The target is hydroxyisourate hydrolase from Bradyrhizobium, and the binder is a 77-residue minibinder.

Target sequence: MRTSRAARPRYGRWARPRRARTKRARPAPEARSSPPGPAAARALAERPCFRLPWPLAHRRNGKVAGGISIHAVDVASGRPAQGLRIEIWRIDPEQLRIAEGRLGANGVLDHPVAHGAGVTAGVYEVLFHLGEFFADSAGFLTVTPFRFRITDIDEHFHLPLKFTRWGYSLFRGA

Starting binder sequence: GFDIFELLRDGSDYFLEQDDPFDWEDFRRFVRYARREIERRVDPRDRPRYERILELFLLGIQFFNDVREFLRRRRRR

Predicted complex (target, then binder):
Amino acid sequence: MRTSRAARPRYGRWARPRRARTKRARPAPEARSSPPGPAAARALAERPCFRLPWPLAHRRNGKVAGGISIHAVDVASGRPAQGLRIEIWRIDPEQLRIAEGRLGANGVLDHPVAHGAGVTAGVYEVLFHLGEFFADSAGFLTVTPFRFRITDIDEHFHLPLKFTRWGYSLFRGA
Amino acid sequence: GFDIFELLRDGSDYFLEQDDPFDWEDFRRFVRYARREIERRVDPRDRPRYERILELFLLGIQFFNDVREFLRRRRRR
Repeated sequence: MRTSRAARPRYGRWARPRRARTKRARPAPEARSSPPGPAAARALAERPCFRLPWPLAHRRNGKVAGGISIHAVDVASGRPAQGLRIEIWRIDPEQLRIAEGRLGANGVLDHPVAHGAGVTAGVYEVLFHLGEFFADSAGFLTVTPFRFRITDIDEHFHLPLKFTRWGYSLFRGA
Repeated sequence: GFDIFELLRDGSDYFLEQDDPFDWEDFRRFVRYARREIERRVDPRDRPRYERILELFLLGIQFFNDVREFLRRRRRR
């Protein structure tokens, strides 16, 4: 099989058109771009909370036990949603807030809940305080809930929120 | 008038054809360019609608990227 590095897509046209005498650089945006900065690529790929900010005391069957992890990106700015307030509630069988915090610089909630602390079978609701994040008391989005069931506490539940001021997408991630 | 589909096609061609990890700097550049084009070329009364269309598109790109990254992680295992 040929190891085709299929021809790279041409550089996008979202920059202003450049004149032919752009000497310094052909503006092939991706062609000669350095790789994404190591820190940025590492931050996304490694998921800091999964690098064991917590001792690996309890592996079962060679797997890291369950948990609920949160990652959020403000898509319109293209940046992680640092500072977004999150609440995680178990609402059935009993109503209990099992986690609360603000997302870090990488847009991830750094909390033991990501490794299973406080997670039992039940119905959960995660609250994303988007109105507060945008600091807009008249804004369209206020608090966005996401309700889901956990039956097998050994499964991990990753919630990758992508949002703008006017909407969001959220689904159980990998 | 301004043809937003042409703008969106350029974005999708670039971001959906990438084989490397998602490039957030290129994404932010695209967003800035698109907002400037809307501000320059769209009648002020229509700008909010065009901004909403753009933001819906941006969510779609991100959804695609999430799926693509999920598949890449599975292959690495």

All structures and outcomes described here are computed, and none has been checked by experiment.

Trial 1 makes the binder substitutions R28Q in helix 2 and L59V in helix 3. The starting design, which serves as the running best, has no reliable placement on the target, so its residues have no assignable partners. The predicted effect is negative. The variant is also unplaced, leaving it unclear whether the lost charge or the shorter hydrophobic side chain matters more.

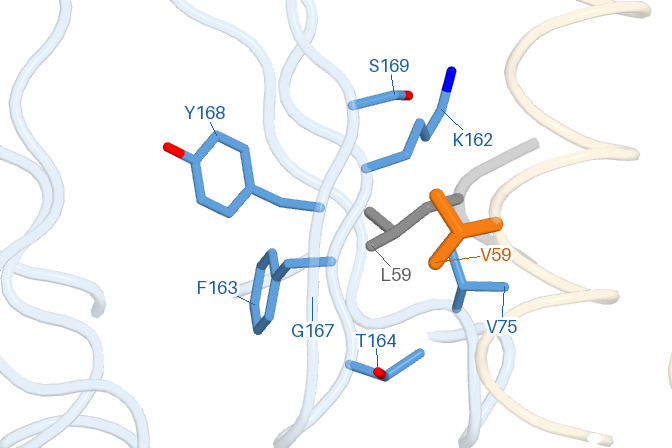
L59V near target Val75, Lys162 and Tyr168, with the old side chain gray, the new one orange and target residues blue. Throughout, dashed lines are the polar contacts of just the one model drawn; some don't hold up in repeat predictions, and the text doesn't count them.

Trial 2 pairs Y14W in helix 1 with R28L, enlarging an aromatic ring and replacing a charged side chain with a hydrophobic one. Predicted binding is weaker. The added nonpolar surface brings no defined binding mode, and the pair is dropped.

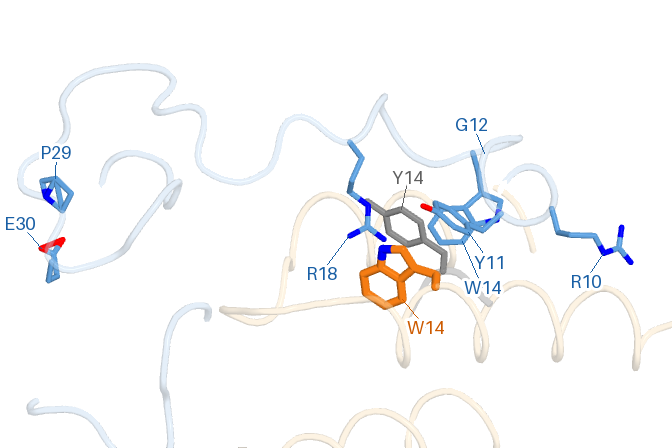
Binder Y14W with target Arg10, Tyr11, Trp14 and Arg18.

Trial 3 combines Y14H with R40H in helix 2, putting histidine in place of two residues with no known partners. Predicted binding is about the same, so the running best stands. This variant does settle on the target: its His14 lies against target Tyr11 and Trp14, while His40 makes no lasting contact. Ring-to-ring packing is chemically reasonable here, but brings no computed advantage.

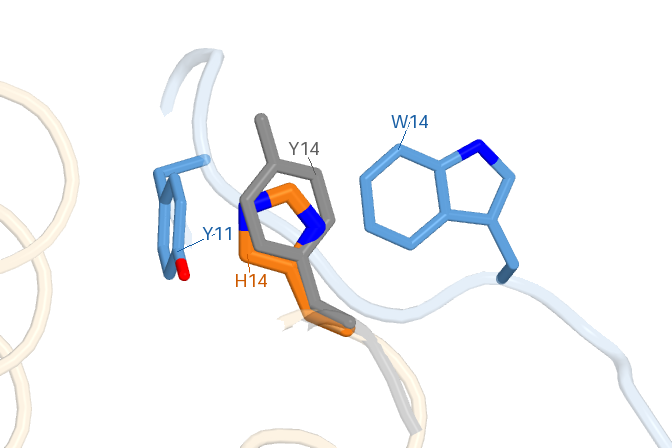
Y14H beside target Tyr11 and Trp14, with the old binder overlaid on the new pose.

Trial 4 tests D20E alone, lengthening an acidic side chain in the loop between binder helices 1 and 2. The predicted effect is neutral. The binder remains unplaced, so a longer reach with the same charge seems insufficient to anchor it. The substitution is not kept.

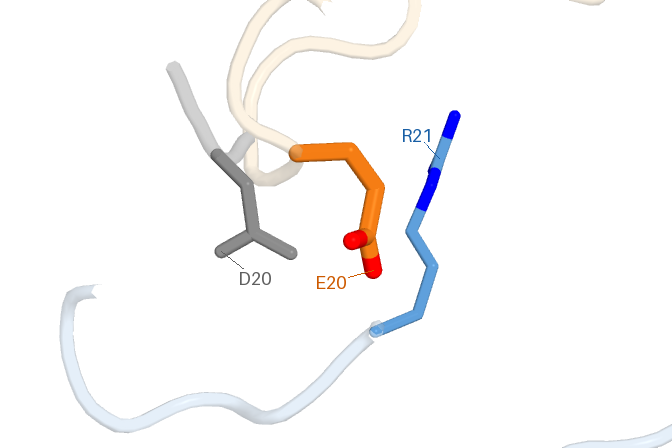
D20E near target Arg21, with the old binder overlaid on the new pose.

In trial 5, D10Q removes a charge from helix 1 and L59D adds one to helix 3. The pair is expected to reduce affinity. No trustworthy contacts emerge. Aspartate is a poor helix former and is costly to bury, which may count against it as a replacement for leucine, although D10Q could also contribute.

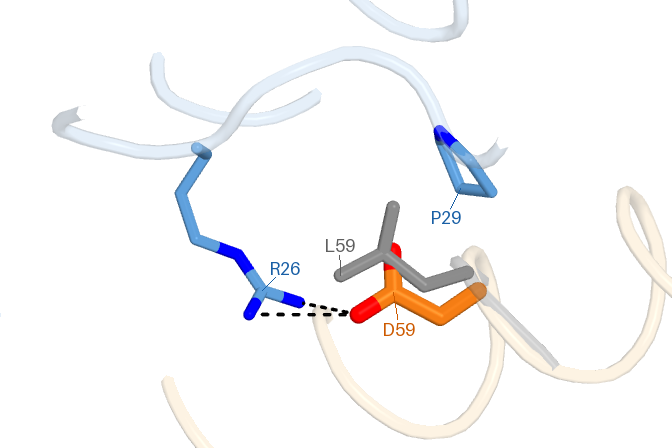
L59D near target Arg26 and Pro29, with the old binder overlaid on the new pose.

Trial 6 returns to Y14W, now with L58E, which makes a hydrophobic position in helix 3 acidic. The predicted effect is negative, and the binding mode stays unresolved. Both variants with tryptophan at binder position 14 fall behind the running best, but neither tests it alone.

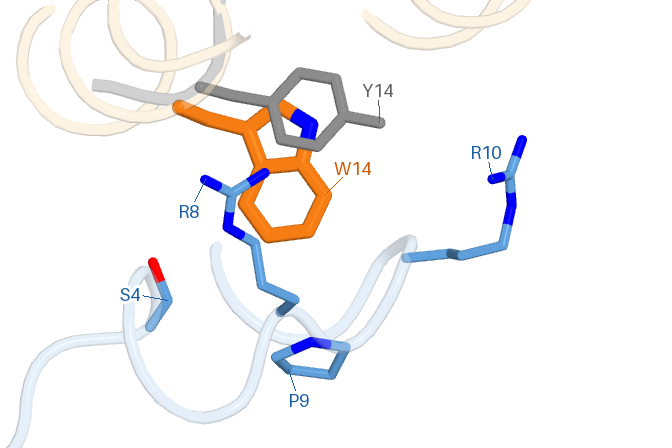
Y14W near target Arg8, Pro9 and Arg10, with the old binder overlaid on the new pose.

Trial 7 reverses two charges with R28E and R52E, and alters two phenylalanines in helix 3 with F63M and F70Y. Weaker binding is predicted, again without a dependable complex. Simply adding acid is apparently no recipe for this arginine-rich target. Every variant so far that replaces binder Arg28 has lost ground, always in combination with other changes.

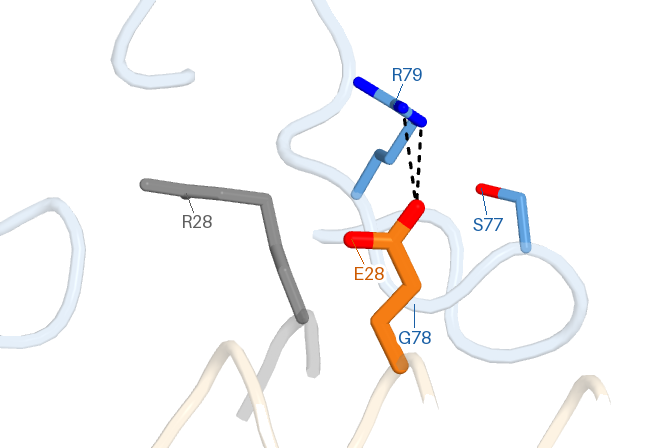
R28E with target Ser77, Gly78 and Arg79.

Trial 8 makes E55L and L58A, about one turn apart in helix 3, trading an acid for a leucine and trimming a leucine to alanine. This is expected to reduce affinity. With the binder still unplaced, there are no contacts to explain why.

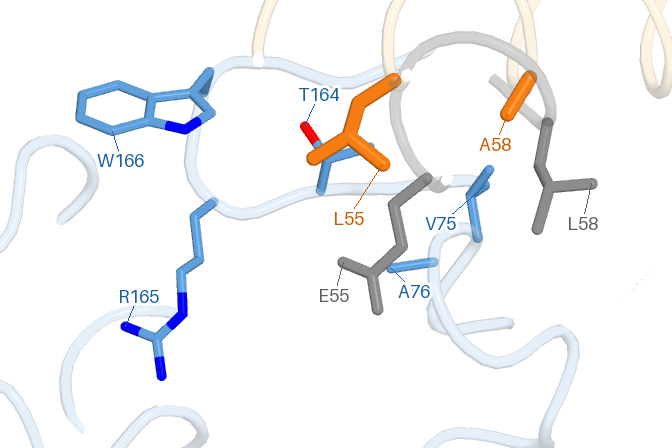
E55L and L58A near target Val75, Ala76, Thr164 and Trp166.

Trial 9 combines D26N in helix 2 with R52K, E55N and L58F in helix 3. Two acids become neutral amides, a positive charge is preserved and a leucine becomes aromatic. Predicted binding is weaker. The model finds no settled arrangement, and the four substitutions cannot be judged separately.

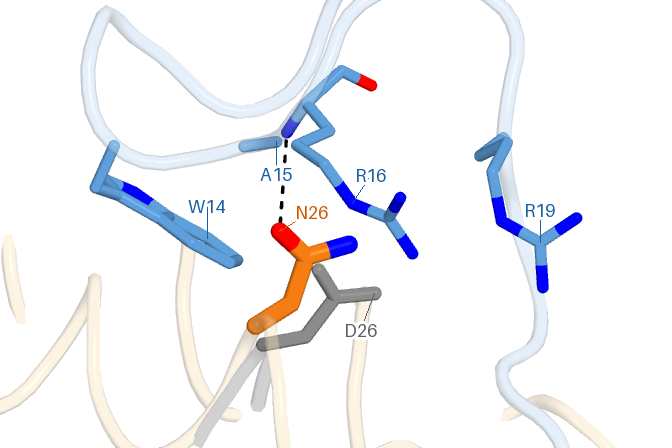
D26N near target Trp14, Arg16 and Arg19, with the old binder overlaid on the new pose.

Trial 10 exchanges a ring for a positive charge with Y14R, and a leucine for its beta-branched isomer with L58I. The predicted effect is negative, and the placement remains uncertain. Glutamate, alanine, phenylalanine and isoleucine at binder position 58 have now all appeared in poorer variants. Leu58 may support the binder's own fold, though no trial isolates it.

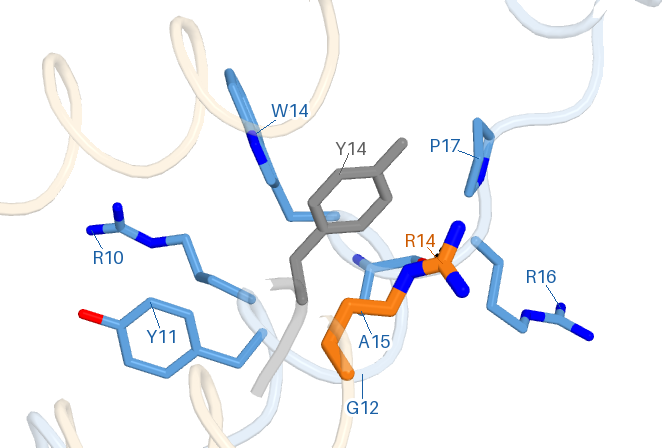
Y14R with target Arg10, Tyr11, Trp14 and Arg16.

Trial 11 applies F27Y in helix 2 and F70M in helix 3, replacing two phenylalanines that have no assignable partners. The pair is expected to enhance affinity and becomes the running best. The binder now has a defined position. Its Tyr27 rests against target Val75 and Gly78 and hydrogen-bonds to the Val75 backbone, while its Met70 touches target Ala174. Tyrosine keeps the ring and adds a hydroxyl, which plausibly fixes the binder's orientation, but Met70 may share the credit.

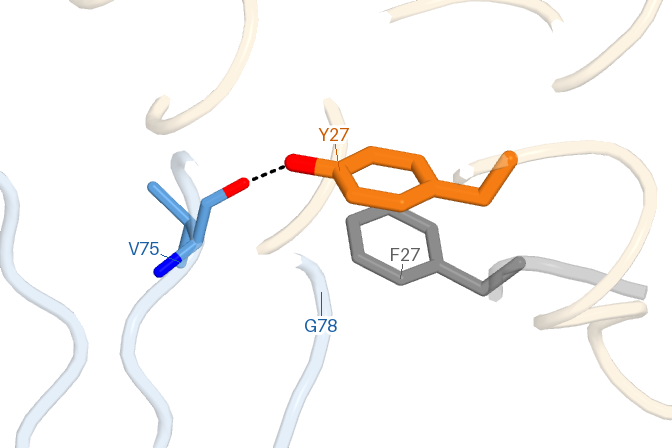
F27Y with target Val75 and Gly78.

Trial 12 makes F30Y and L59F. In the running best, binder Phe30 in helix 2 lies on target Trp14, and binder Leu59 sits against target Val75, Lys162, Phe163, Thr164 and Tyr168. Predicted binding is stronger, and both substitutions are carried forward.

Tyr30 stays on Trp14, while Phe59 keeps the leucine's partners and also reaches target Ser169. The binder shifts, bringing its Asp10 against target Tyr11 and taking its Glu55 off target Ala76. The larger ring may cover this largely nonpolar patch more fully in this design, although the new hydroxyl or the shift could also be responsible.

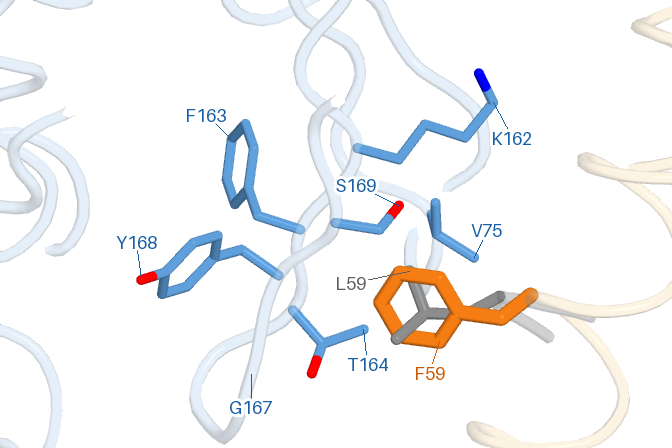
L59F with target Val75, Lys162, Phe163, Thr164, Tyr168 and Ser169.

Trial 13 combines F59W with R75I near the end of helix 3. Binder Phe59 occupies the patch around target Val75, Lys162 and Tyr168, whereas binder Arg75 has no consistent partner. The predicted effect is strongly negative, and the running best is unchanged. The model can no longer place the binder reliably. The indole is probably too bulky for the patch, though a contribution from R75I cannot be excluded.

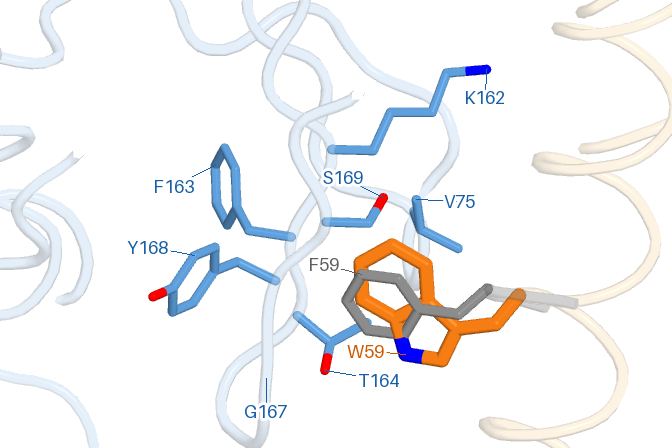
F59W with target Val75, Lys162, Phe163, Thr164 and Tyr168.

Trial 14 tests Q62V alone. Binder Gln62, a turn along helix 3 from position 59, lies against target Val75 and Lys162. The substitution is expected to enhance affinity and joins the running best. Val62 touches the same residues, and a shift of the binder lets its Gln18 hydrogen-bond to target Arg18. A compact hydrophobic group likely suits Val75 and the hydrocarbon stem of Lys162 better than a flexible amide does. Here the credit belongs to one substitution, though part of its effect may come through the shift.

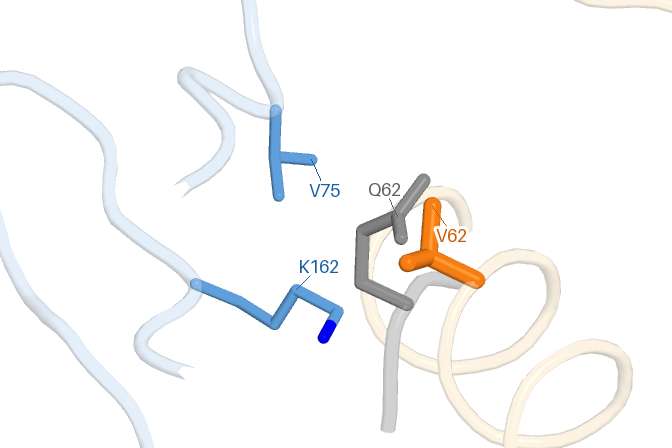
Q62V with target Val75 and Lys162.

Trial 15 pairs P21D with the reversion Y30F. Binder Pro21, in the first loop, only grazes target Arg18, and binder Tyr30 rests on target Trp14. Predicted binding is essentially unchanged, and neither substitution is kept. The binder moves, Asp21 finds no stable partner, and Phe30 remains on Trp14. Unless the two effects cancel, the ring at position 30 seems to matter more than its hydroxyl.

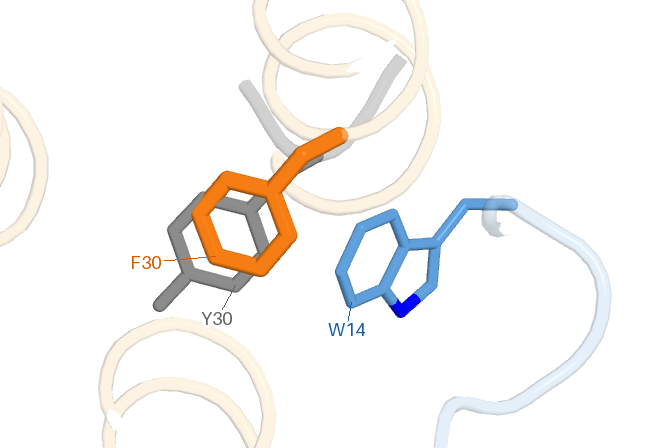
Y30F with target Trp14.

Trial 16 makes D13E, D20E, R52K and F59L. Binder Asp13 in helix 1 touches target Tyr11, Asp20 forms a salt bridge with target Arg18, and Arg52 has no regular contact. Binder Phe59 spans the patch from target Val75 to Ser169. The predicted effect is positive, and all four enter the running best.

Glu13 forms a salt bridge with target Arg10 and a hydrogen bond with Tyr11, and Glu20 pairs with both Arg18 and Arg21. Lys52 lies on target Trp166, while the restored Leu59 touches only Lys162 and Tyr168. As the binder shifts, its Leu56 also meets Trp166, and its Glu55 regains target Ala76 but loses a hydrogen bond to Thr164. The longer acids plausibly reach the arginines more easily, yet no substitution can be singled out. D20E was neutral in the unplaced starting design, so any benefit from it probably depends on the rest of the interface.

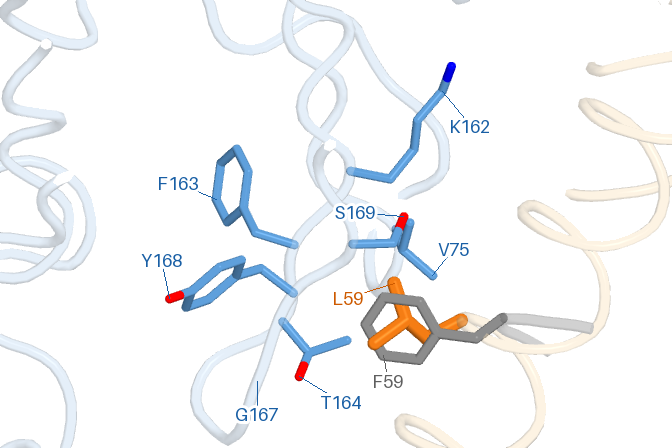
F59L with target Val75, Lys162, Thr164, Tyr168 and Ser169.

Trial 17 combines E6D in helix 1 with R72Y in helix 3. Neither Glu6 nor Arg72 of the binder has a persistent contact with the target. Predicted binding is stronger, making this the running best. Asp6 lies against target Arg8, while Tyr72 has no steady partner. Another shift removes the hydrogen bond from binder Glu13 to target Tyr11 and the contact of binder Leu56 with target Trp166. An acid beside an arginine is sensible chemistry, but these contacts do not clearly explain the gain.

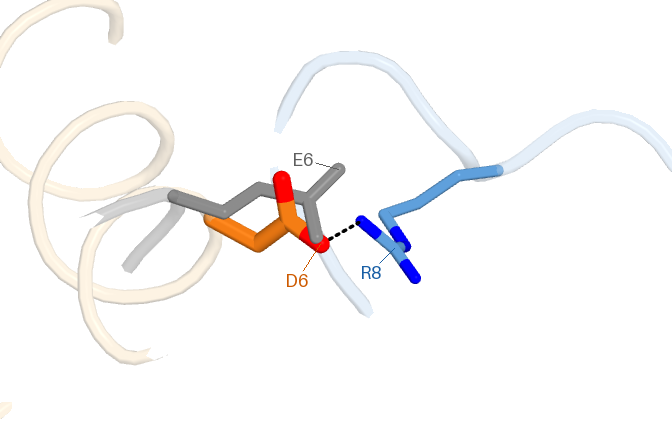
E6D with target Arg8.

The design from trial 17 is the best overall, with a confidently modelled interface and far stronger predicted binding than the start. It carries E6D, D13E, D20E, F27Y, F30Y, R52K, Q62V, F70M and R72Y, with position 59 back to leucine.

Final binder sequence: GFDIFDLLRDGSEYFLEQDEPFDWEDYRRYVRYARREIERRVDPRDRPRYEKILELFLLGIVFFNDVREMLYRRRRR

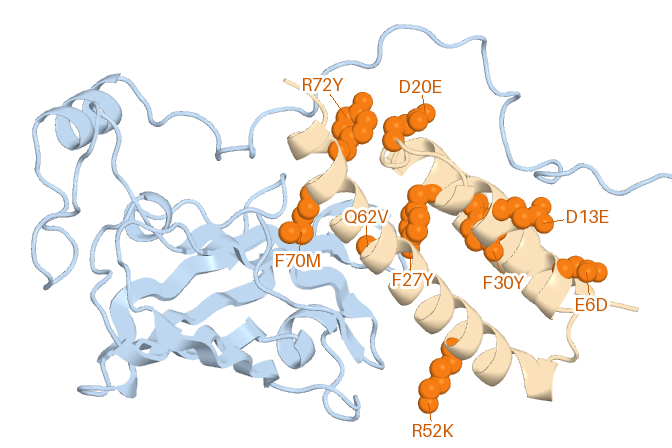
The final complex, with the target pale blue, the binder pale orange and side chains that differ from the start as orange spheres.

The predictions favor a binder that engages both the target's strands and its arginine-rich N-terminal loop. On the strands and their adjoining loops, they favor tyrosine at binder position 27, bonded to the backbone of target Val75, with binder Trp24 against target Val73 and Gly78. Binder Arg28 hydrogen-bonds to the Gly78 backbone, which may explain why it is worth keeping despite the like charge of target Arg79.

Along helix 3, the preference is for a small hydrophobic residue at 62, the best-isolated gain, and leucine or phenylalanine at 59, both facing target Lys162. Binder Phe63 covers target Ser169 and Phe171, and binder Asp66 pairs with the charge of Lys162. Binder Lys52 rests on target Trp166, and binder Glu55 on target Ala76 and Thr164.

In the N-terminal loop, the modelled interface surrounds target Trp14 with aromatic rings from binder positions 14, 15, 30 and 33. Acids at binder positions 17, 20 and 26 form salt bridges with target Arg10, Arg21 and Arg16, respectively, while binder Asp6 meets target Arg8 and binder Gln18 bonds to target Arg18.

The predictions argue against tryptophan, valine or aspartate at binder position 59, tryptophan or arginine at 14, and replacing Arg28, Glu55 or Leu58. These cautions are tentative, because each comes from substitutions made in combination, mostly before the binder had a defined place on the target.